# Nanobody variants against an LpdD-like chaperone-like protein

The target is the LpdD-like chaperone-like domain-containing protein from Eubacteriales.

Target sequence: MPDMLSFQAGEGKYRVQLTVTLTGDGIILQLLGGEKPHLGAVVLSVPRPSLAVHAGISCNSTVVPRLGHKDDEVAKPVAEMVAVATGQPVSVSAGLHIEKATEREINLLRENCRRVAAQLLEFLRRTE

Starting nanobody, numbered sequentially along the chain: EVQLVESGGGLVQPGGSLTLSCAASGFTLKAYPNAWYRQAPGKKRELVAGIGLLGRAQYMDSVKGRFTISRDNAKNSVYLQMNSLRAEDTAVYYCATLDVEWGPTLTVWGQGTLVTVSS

Folding the sequences together gives this model.
């Protein structure tokens, strides 16, 4: 059975949950939060050596947003962060919503997305 | 103080093999993704191979199938096994930690070890 993990950050309407399935070749992520979790975007990030001078590993990412949703703006950086760190392909299905969110509220959700992704990486650092 | 120290470079004939070693001190190497880079005279530094937190390797196309990156957590070291060496592999080889956007950051570079492949 693939390992399944869950991480959370934030409170109330700023709460974000990352659900993780680790496989032998790839990591499957669900990133949900806010007042009305939903499916707003899907991203697949595949790591590759960077062609840019001074860069290390980068990603080829495929982003599928739903019309009227901007969940790809958090899904993509999460997918790429985990793909680069692990060297594995990563998918993210994301849906985070706060009704009539202000810029500050959107930034809190983004930071909580970063925090749950960091919790996953911290967990992976300890696993040998 | 954090350090990466490379060793194992030298002169080798085309078709030969070398193993490069990179020992870390002052930090735990497994806590960060690691990579080998190389820089030939007059050329830009380029990634050769990387190894992620779970041990998954990535390779530049020109070395895939000939080079193998590995990590020994007990020795706090990362290695590059280089087989079927070619003249164009001549370079100074560096090991480094990889930065991850949104993720852990610790930028450490070694001083480099020279690999010369010549007839």
């Amino acid at each position: 059975m693939p390992d399944m993990l869950s991480f959370q950050a934030g409170e109330g309407k700023y709460r974000v949950q990352l659900t993780v399935t680790l496989t032998g070749d790839g990591i499957i992520l669900q990133l949900l939060g806010g007042e009305k979790p939903h499916l707003g975007a899907v991203v697949l990030s595949v790591p590759r050596p960077s062609l840019a001078v001074h860069a290390g590993i980068s990603c080829n990412s495929t982003v599928v947003p739903r019309l009227g949703h901007k969940d790809d703006e958090v899904a993509k950086p999460v997918a790429e962060m985990v793909a680069v760190a692990t060297g594995q392909p990563v998918s993210v299905s994301a849906g985070l919503h706060i009704e009539k969110a202000t810029e500050r509220e959107i930034n809190l959700l983004r930071e909580n997305c970063r925090r749950v992704a960091a919790q996953l990486l911290e967990f992976l650092r300890r696993t040998e | 103080e954090v350090q990466l120290v490379e060793s194992g470079g030298g002169l080798v004939q085309p078709g030969g093999s070398l193993t490069l070693s990179c020992a870390a001190s002052g930090f735990t190497l497994k806590a960060y993704p690691n990579a080998w880079y190389r820089q030939a005279p007059g050329k830009k530094r380029e990634l050769v191979a990387g190894i992620g937190l779970l041990g998954r390797a990535q390779y530049m196309d020109s070395v895939k199938g000939r080079f193998t990156i590995s990590r020994d957590n007990a020795k706090n070291s990362v290695y590059l096994q280089m087989n079927s060496l070619r003249a164009e592999d001549t370079a100074v080889y560096y090991c480094a930690t990889l930065d991850v956007e949104w993720g852990p950051t610790l930028t450490v570079w070694g001083q480099g070890t020279l690999v010369t492949v010549s007839s």

All structures and mutation effects described here are computed predictions, not measurements.

## 1. L106P

L106P is predicted to impair binding. Leu106, in the binder's CDR3, makes no consistent target contact, yet the proline variant cannot be placed reliably on the target. The contacts do not explain this, though proline may distort the backbone at the loop's base.

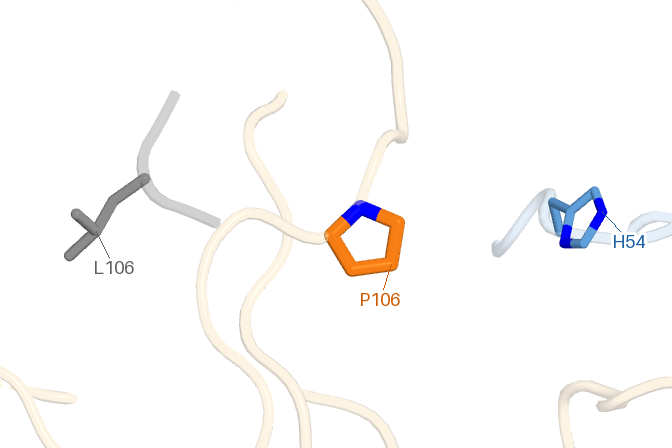
L106P overlaid on the earlier pose near target His54, with the old side chain gray, the new one orange and the target blue. Only one of the repeated predictions is pictured each time, with dashes for its possible hydrogen bonds; only those that persist from model to model count as bonds in the text.

## 2. W102T

Judged against the starting design, the W102T variant's predicted hold on the target is looser. Trp102 in CDR3 lies against the target's helical residues Pro77, Val78, Met81 and Arg114. Threonine leaves the binding mode uncertain, probably because it is too small to cover this largely nonpolar patch.

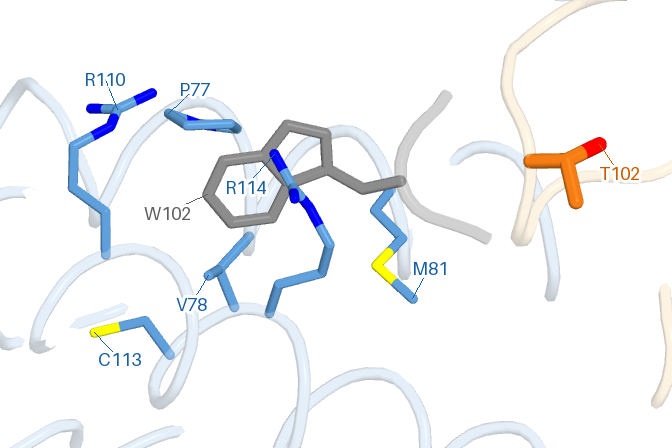
W102T overlaid on the earlier pose, with target Pro77, Val78, Met81 and Arg114.

## 3. L54K

If L54K is introduced, binding is expected to weaken sharply. Leu54 in CDR2 rests against target Leu124, while the lysine variant has no dependable placement. A charged side chain likely suits this leucine-to-leucine contact poorly.

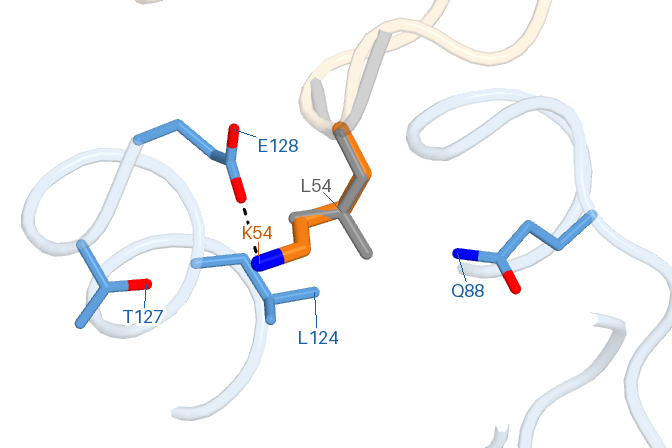
L54K with target Gln88, Leu124, Thr127 and Glu128.

## 4. L53D

L53D is predicted to impair binding severely. Leu53 in CDR2 forms a backbone-to-backbone hydrogen bond with target Ala85 and sits against both Ala85 and Arg125. With aspartate, no clear complex emerges. The cost of burying a carboxylate may outweigh any attraction to the arginine.

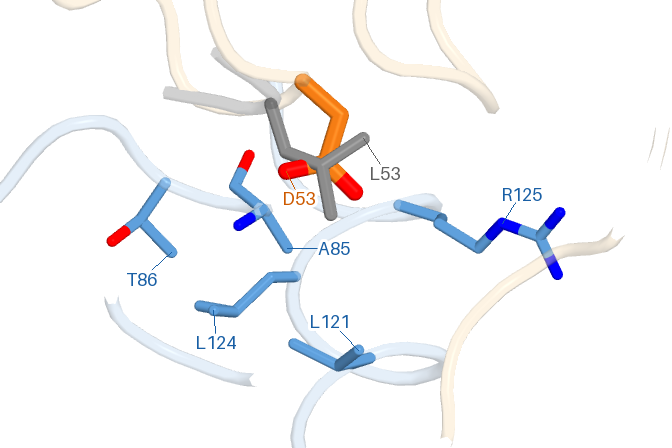
L53D overlaid on the earlier pose, with target Ala85, Leu121, Leu124 and Arg125.

## 5. E101F

Compared with the starting design, the E101F variant's modelled hold is far looser. Glu101 in CDR3 only grazes target Met81, and the phenylalanine variant's position is unresolved. So slight a contact does not account for the loss, although a largely exposed site may prefer a charge to an aromatic ring.

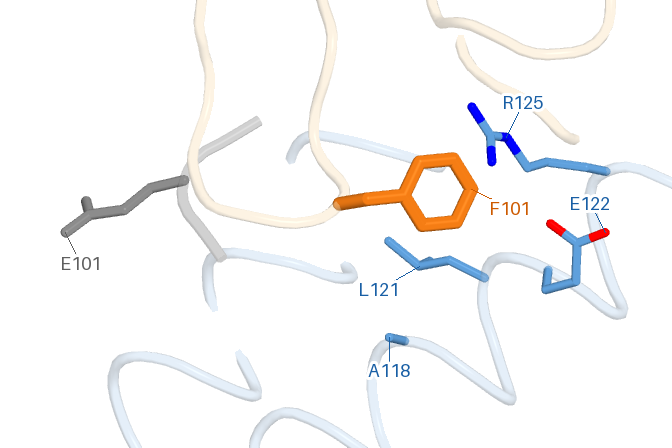
E101F overlaid on the earlier pose, with target Ala118, Leu121, Glu122 and Arg125.

## 6. Y59V

With Y59V in the binder, binding is expected to weaken. Tyr59 in CDR2 just brushes target Pro49, but valine leaves the complex poorly defined. The cause may lie within the nanobody, where the ring could help support CDR2.

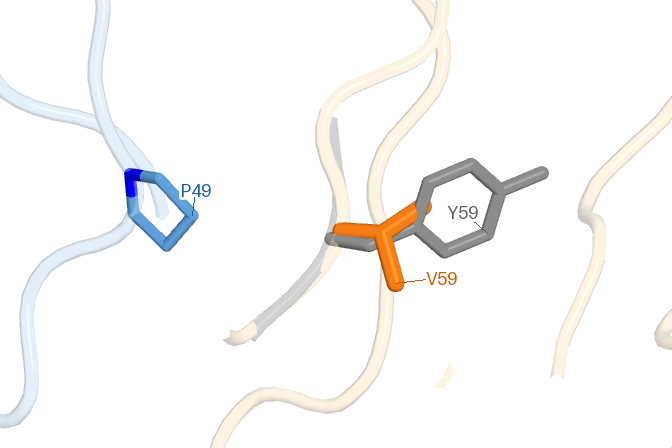
Y59V with target Pro49.

## 7. A31S

A31S makes essentially no difference to predicted binding. Either residue at this CDR1 position hydrogen-bonds to target Arg125 through its backbone, which may explain the tolerance. Serine also leans against that arginine. Elsewhere, binder Leu98 meets target Gly56, while binder Lys44 leaves target Val53. The mutation is not kept.

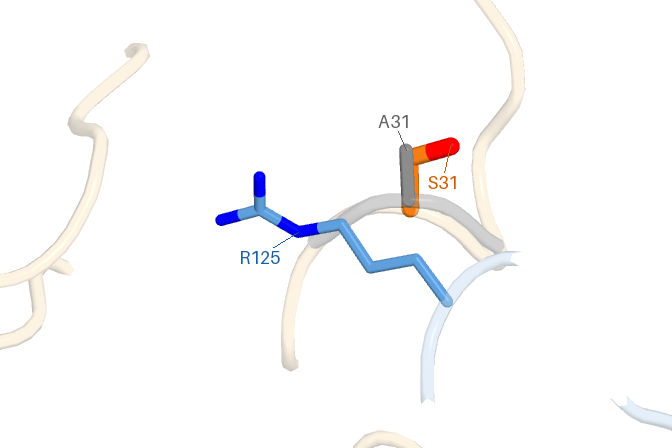
A31S with target Arg125.

## 8. K30R

Set against the starting design, the K30R variant's computed hold is neither firmer nor looser. Lysine and arginine at this CDR1 position both lie against target Glu128, as might be expected of two long, positive side chains. Lys30 stays.

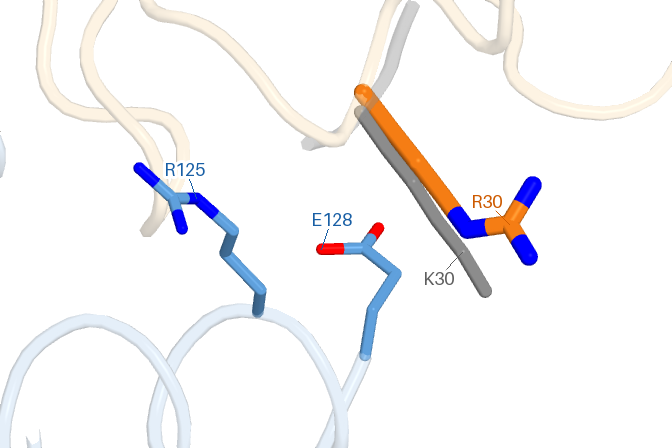
K30R with target Arg125 and Glu128.

## 9. V100A

If V100A is introduced, predicted binding weakens greatly. Val100 in CDR3 contacts target Ala85, and the alanine variant finds no convincing position. Removing two methyl groups plausibly leaves a gap against the target helix.

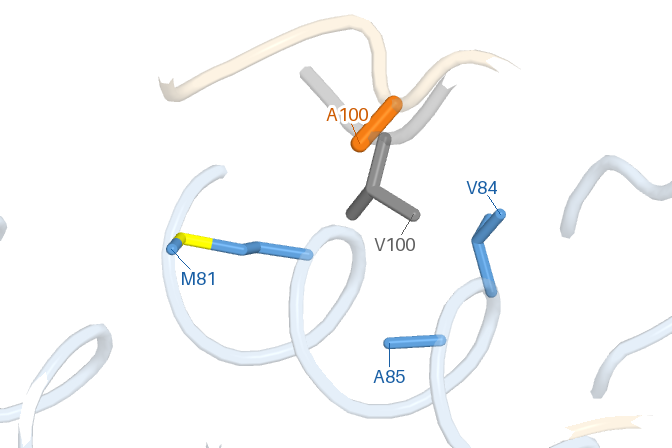
V100A with target Met81, Val84 and Ala85.

## 10. G52A

G52A is expected to impair binding. Gly52 in CDR2 skims target Ala85, Thr86 and Gly87, where a helix gives way to a loop. With alanine, the modelled arrangement becomes unreliable. Even one methyl group may crowd this approach or alter the shape of CDR2.

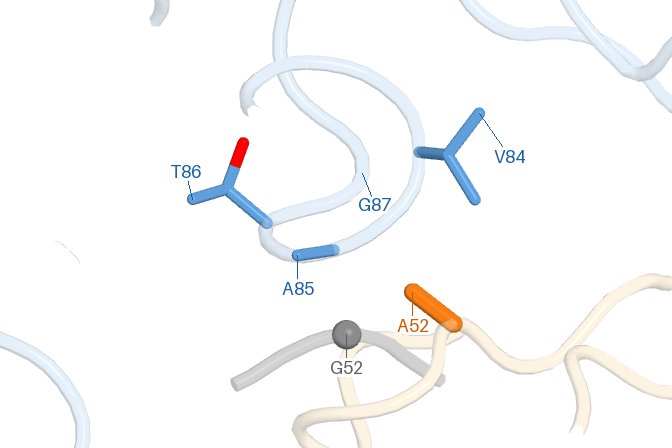
G52A with target Val84, Ala85, Thr86 and Gly87.

## 11. V100W

Relative to the starting design, still the best so far, the V100W variant's predicted hold is much looser. The contact between binder Val100 and target Ala85 gives way to an ill-defined complex. Since alanine also fares badly, the site seems to need a side chain of about valine's size.

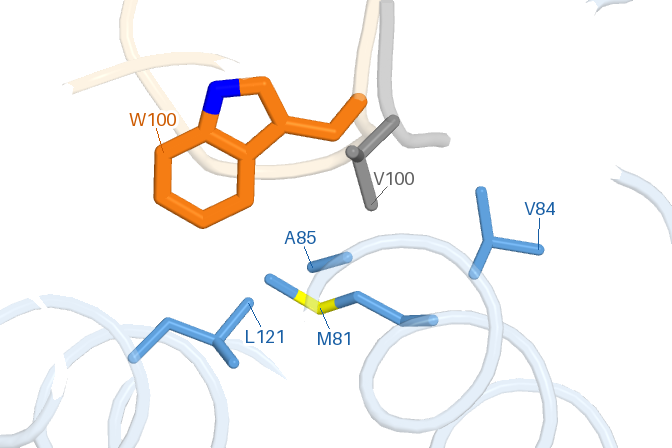
V100W with target Met81, Val84, Ala85 and Leu121.

## 12. L53I

With L53I in the binder, binding is expected to improve. Ile53 keeps the backbone hydrogen bond and packing with target Ala85, and touches target Thr86 in place of Arg125. Unlike aspartate it remains nonpolar, and branching nearer the backbone may fit the helix end better than leucine does. This becomes the best design so far.

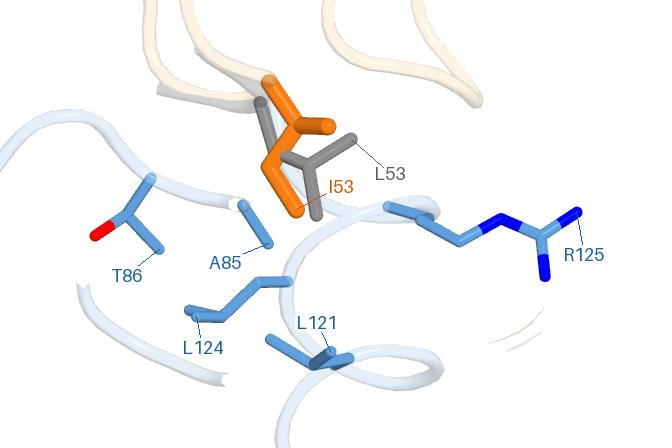
L53I with target Ala85, Thr86 and Arg125.

## 13. L106P with Ile53

L106P is predicted to impair binding severely in the Ile53 design. Binder Leu106 again lacks a lasting target contact, and proline again leaves the placement in doubt. The repeat suggests a role in holding CDR3 in shape, and leucine stays.

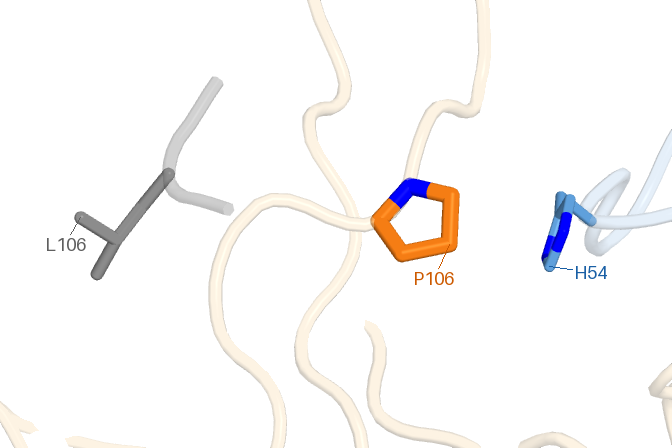
L106P overlaid on the earlier pose, with target His54.

## 14. W102T with Ile53

Judged against the best design so far, the W102T variant's modelled hold is far looser. Here binder Trp102 reaches target Arg110 and Cys113 as well as Pro77, Val78, Met81 and Arg114. Threonine yields no credible complex, presumably because it cannot replace the broad indole surface.

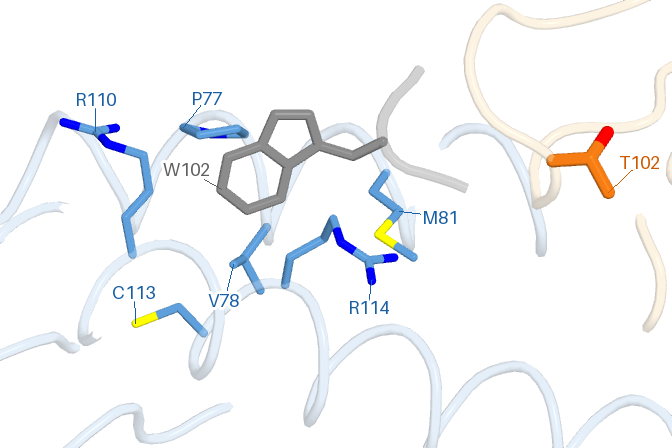
W102T overlaid on the earlier pose, with target Pro77, Val78, Met81, Arg110, Cys113 and Arg114.

## 15. K30S

If K30S is introduced, predicted binding stays about the same. In the Ile53 design, binder Lys30 hydrogen-bonds to the backbone of target Thr127 and lies against Glu128, whereas serine only grazes target Arg125. These contacts at the end of the target chain apparently contribute little. The mutation is not carried forward.

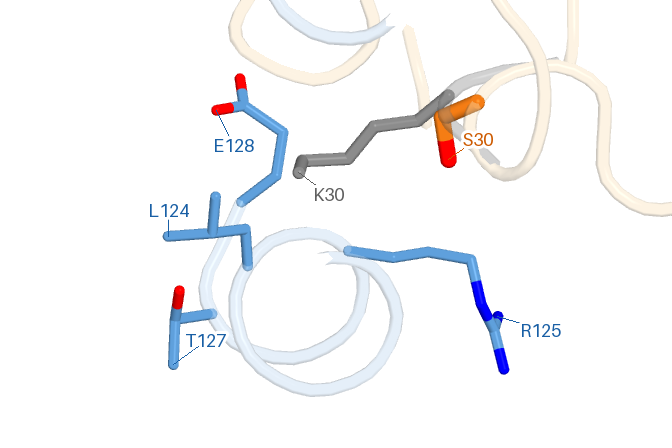
K30S with target Arg125, Thr127 and Glu128.

## 16. G103A

G103A is predicted to improve binding. Gly103 in CDR3 scarcely reaches target Met81, while alanine settles against it. The neighboring binder Trp102 also gains a hydrogen bond from its backbone to target Arg114. The methyl group may fill a small nonpolar space and steady the loop. Ala103 joins Ile53 in the best design so far.

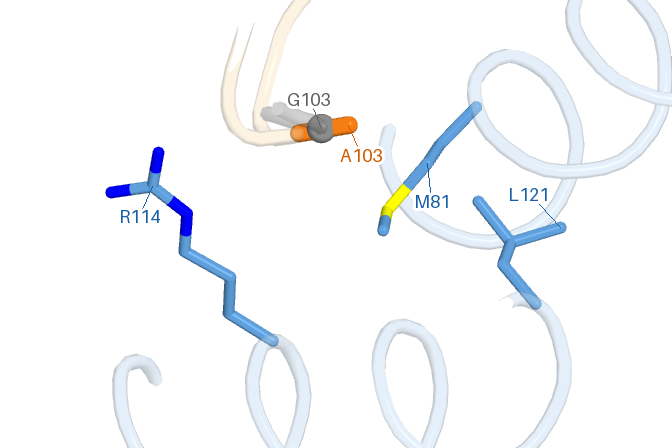
G103A with target Met81, Arg114 and Leu121.

## 17. I53Y

Compared with the best design so far, the I53Y variant's computed hold is firmer. Both residues make the backbone hydrogen bond with target Ala85. Isoleucine here rests on target Thr86, whereas tyrosine spans Ala85, Leu121, Leu124 and Arg125. Its large, uncharged ring probably bridges these helical surfaces better than the aliphatic residues do, without the burial cost of aspartate.

Other contacts shift too, and may contribute. Binder Tyr32 gains a hydrogen bond to target Arg125, and binder Lys30 now lies against target Arg125 and Thr127. Binder Leu54, Leu98 and Val100 lose contact with target Thr86, Gly56 and Val84, respectively. Tyr53 is carried forward with Ala103.

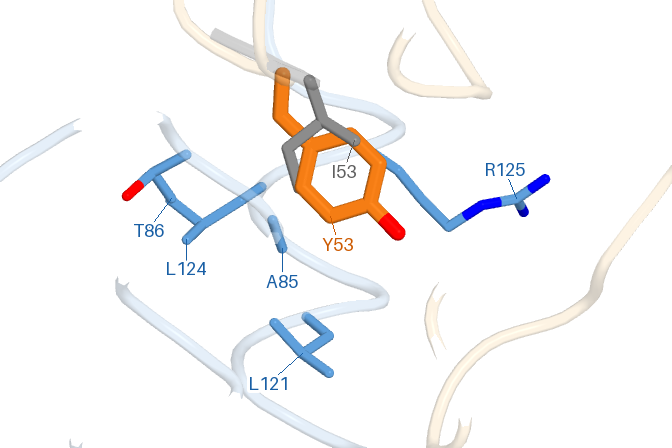
I53Y with target Ala85, Thr86, Leu121, Leu124 and Arg125.

## 18. W102T with Tyr53 and Ala103

If W102T is introduced into this design, binding is expected to weaken sharply. Binder Trp102 covers target Pro77, Val78, Met81, Arg114 and Ala117, and the threonine variant once more cannot be positioned with confidence. The gains at binder positions 53 and 103 do not appear to make the tryptophan dispensable.

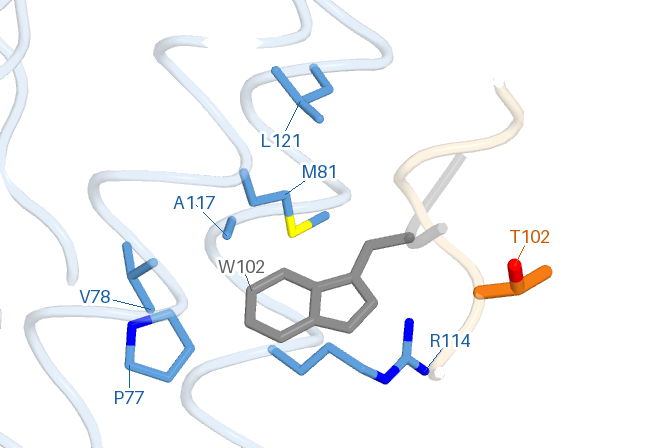
W102T with target Pro77, Val78, Met81, Arg114 and Ala117.

## The best design overall

The best design is the starting nanobody with L53Y+G103A. It is predicted to bind far better than the start, and its interface is modelled with confidence.

Final sequence: EVQLVESGGGLVQPGGSLTLSCAASGFTLKAYPNAWYRQAPGKKRELVAGIGYLGRAQYMDSVKGRFTISRDNAKNSVYLQMNSLRAEDTAVYYCATLDVEWAPTLTVWGQGTLVTVSS

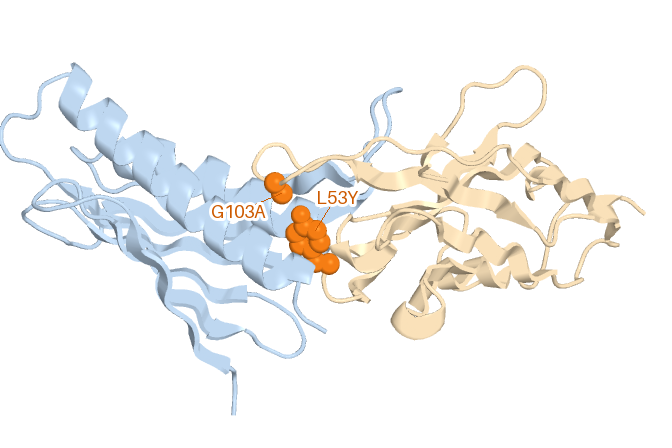
The final complex, with the target pale blue, the binder pale orange and the side chains of L53Y+G103A as orange spheres.

## What this target wants from a binder

The predictions favor closely fitted, largely nonpolar coverage of the target's helical surfaces from Pro77 to Ala85 and from Arg114 to Arg125. In the binder's CDR3, that means tryptophan at 102 over target Pro77, Val78 and Met81, and a medium-sized valine at 100 against target Met81 and Ala85. Alanine is preferred to glycine at 103, where it meets target Leu121 in the final design.

In CDR2, they favor a bulky, uncharged residue at 53 that preserves the backbone hydrogen bond with target Ala85, with tyrosine ahead of isoleucine and isoleucine ahead of leucine. Beside it, they favor glycine at 52 and leucine at 54, the latter against target Leu124.

Binder Arg56 forms a salt bridge with target Asp25, and binder Leu47 and Gln58 lie against target Pro49 and Ile57, but no mutation tests their importance. CDR1 positions 30 and 31 tolerate the substitutions tried.

The predictions argue against aspartate at binder position 53, lysine at 54, a much smaller or larger residue at 100, and a small polar one at 102. They also disfavor G52A, Y59V, E101F and L106P, so a residue with little target contact should not be assumed free to change.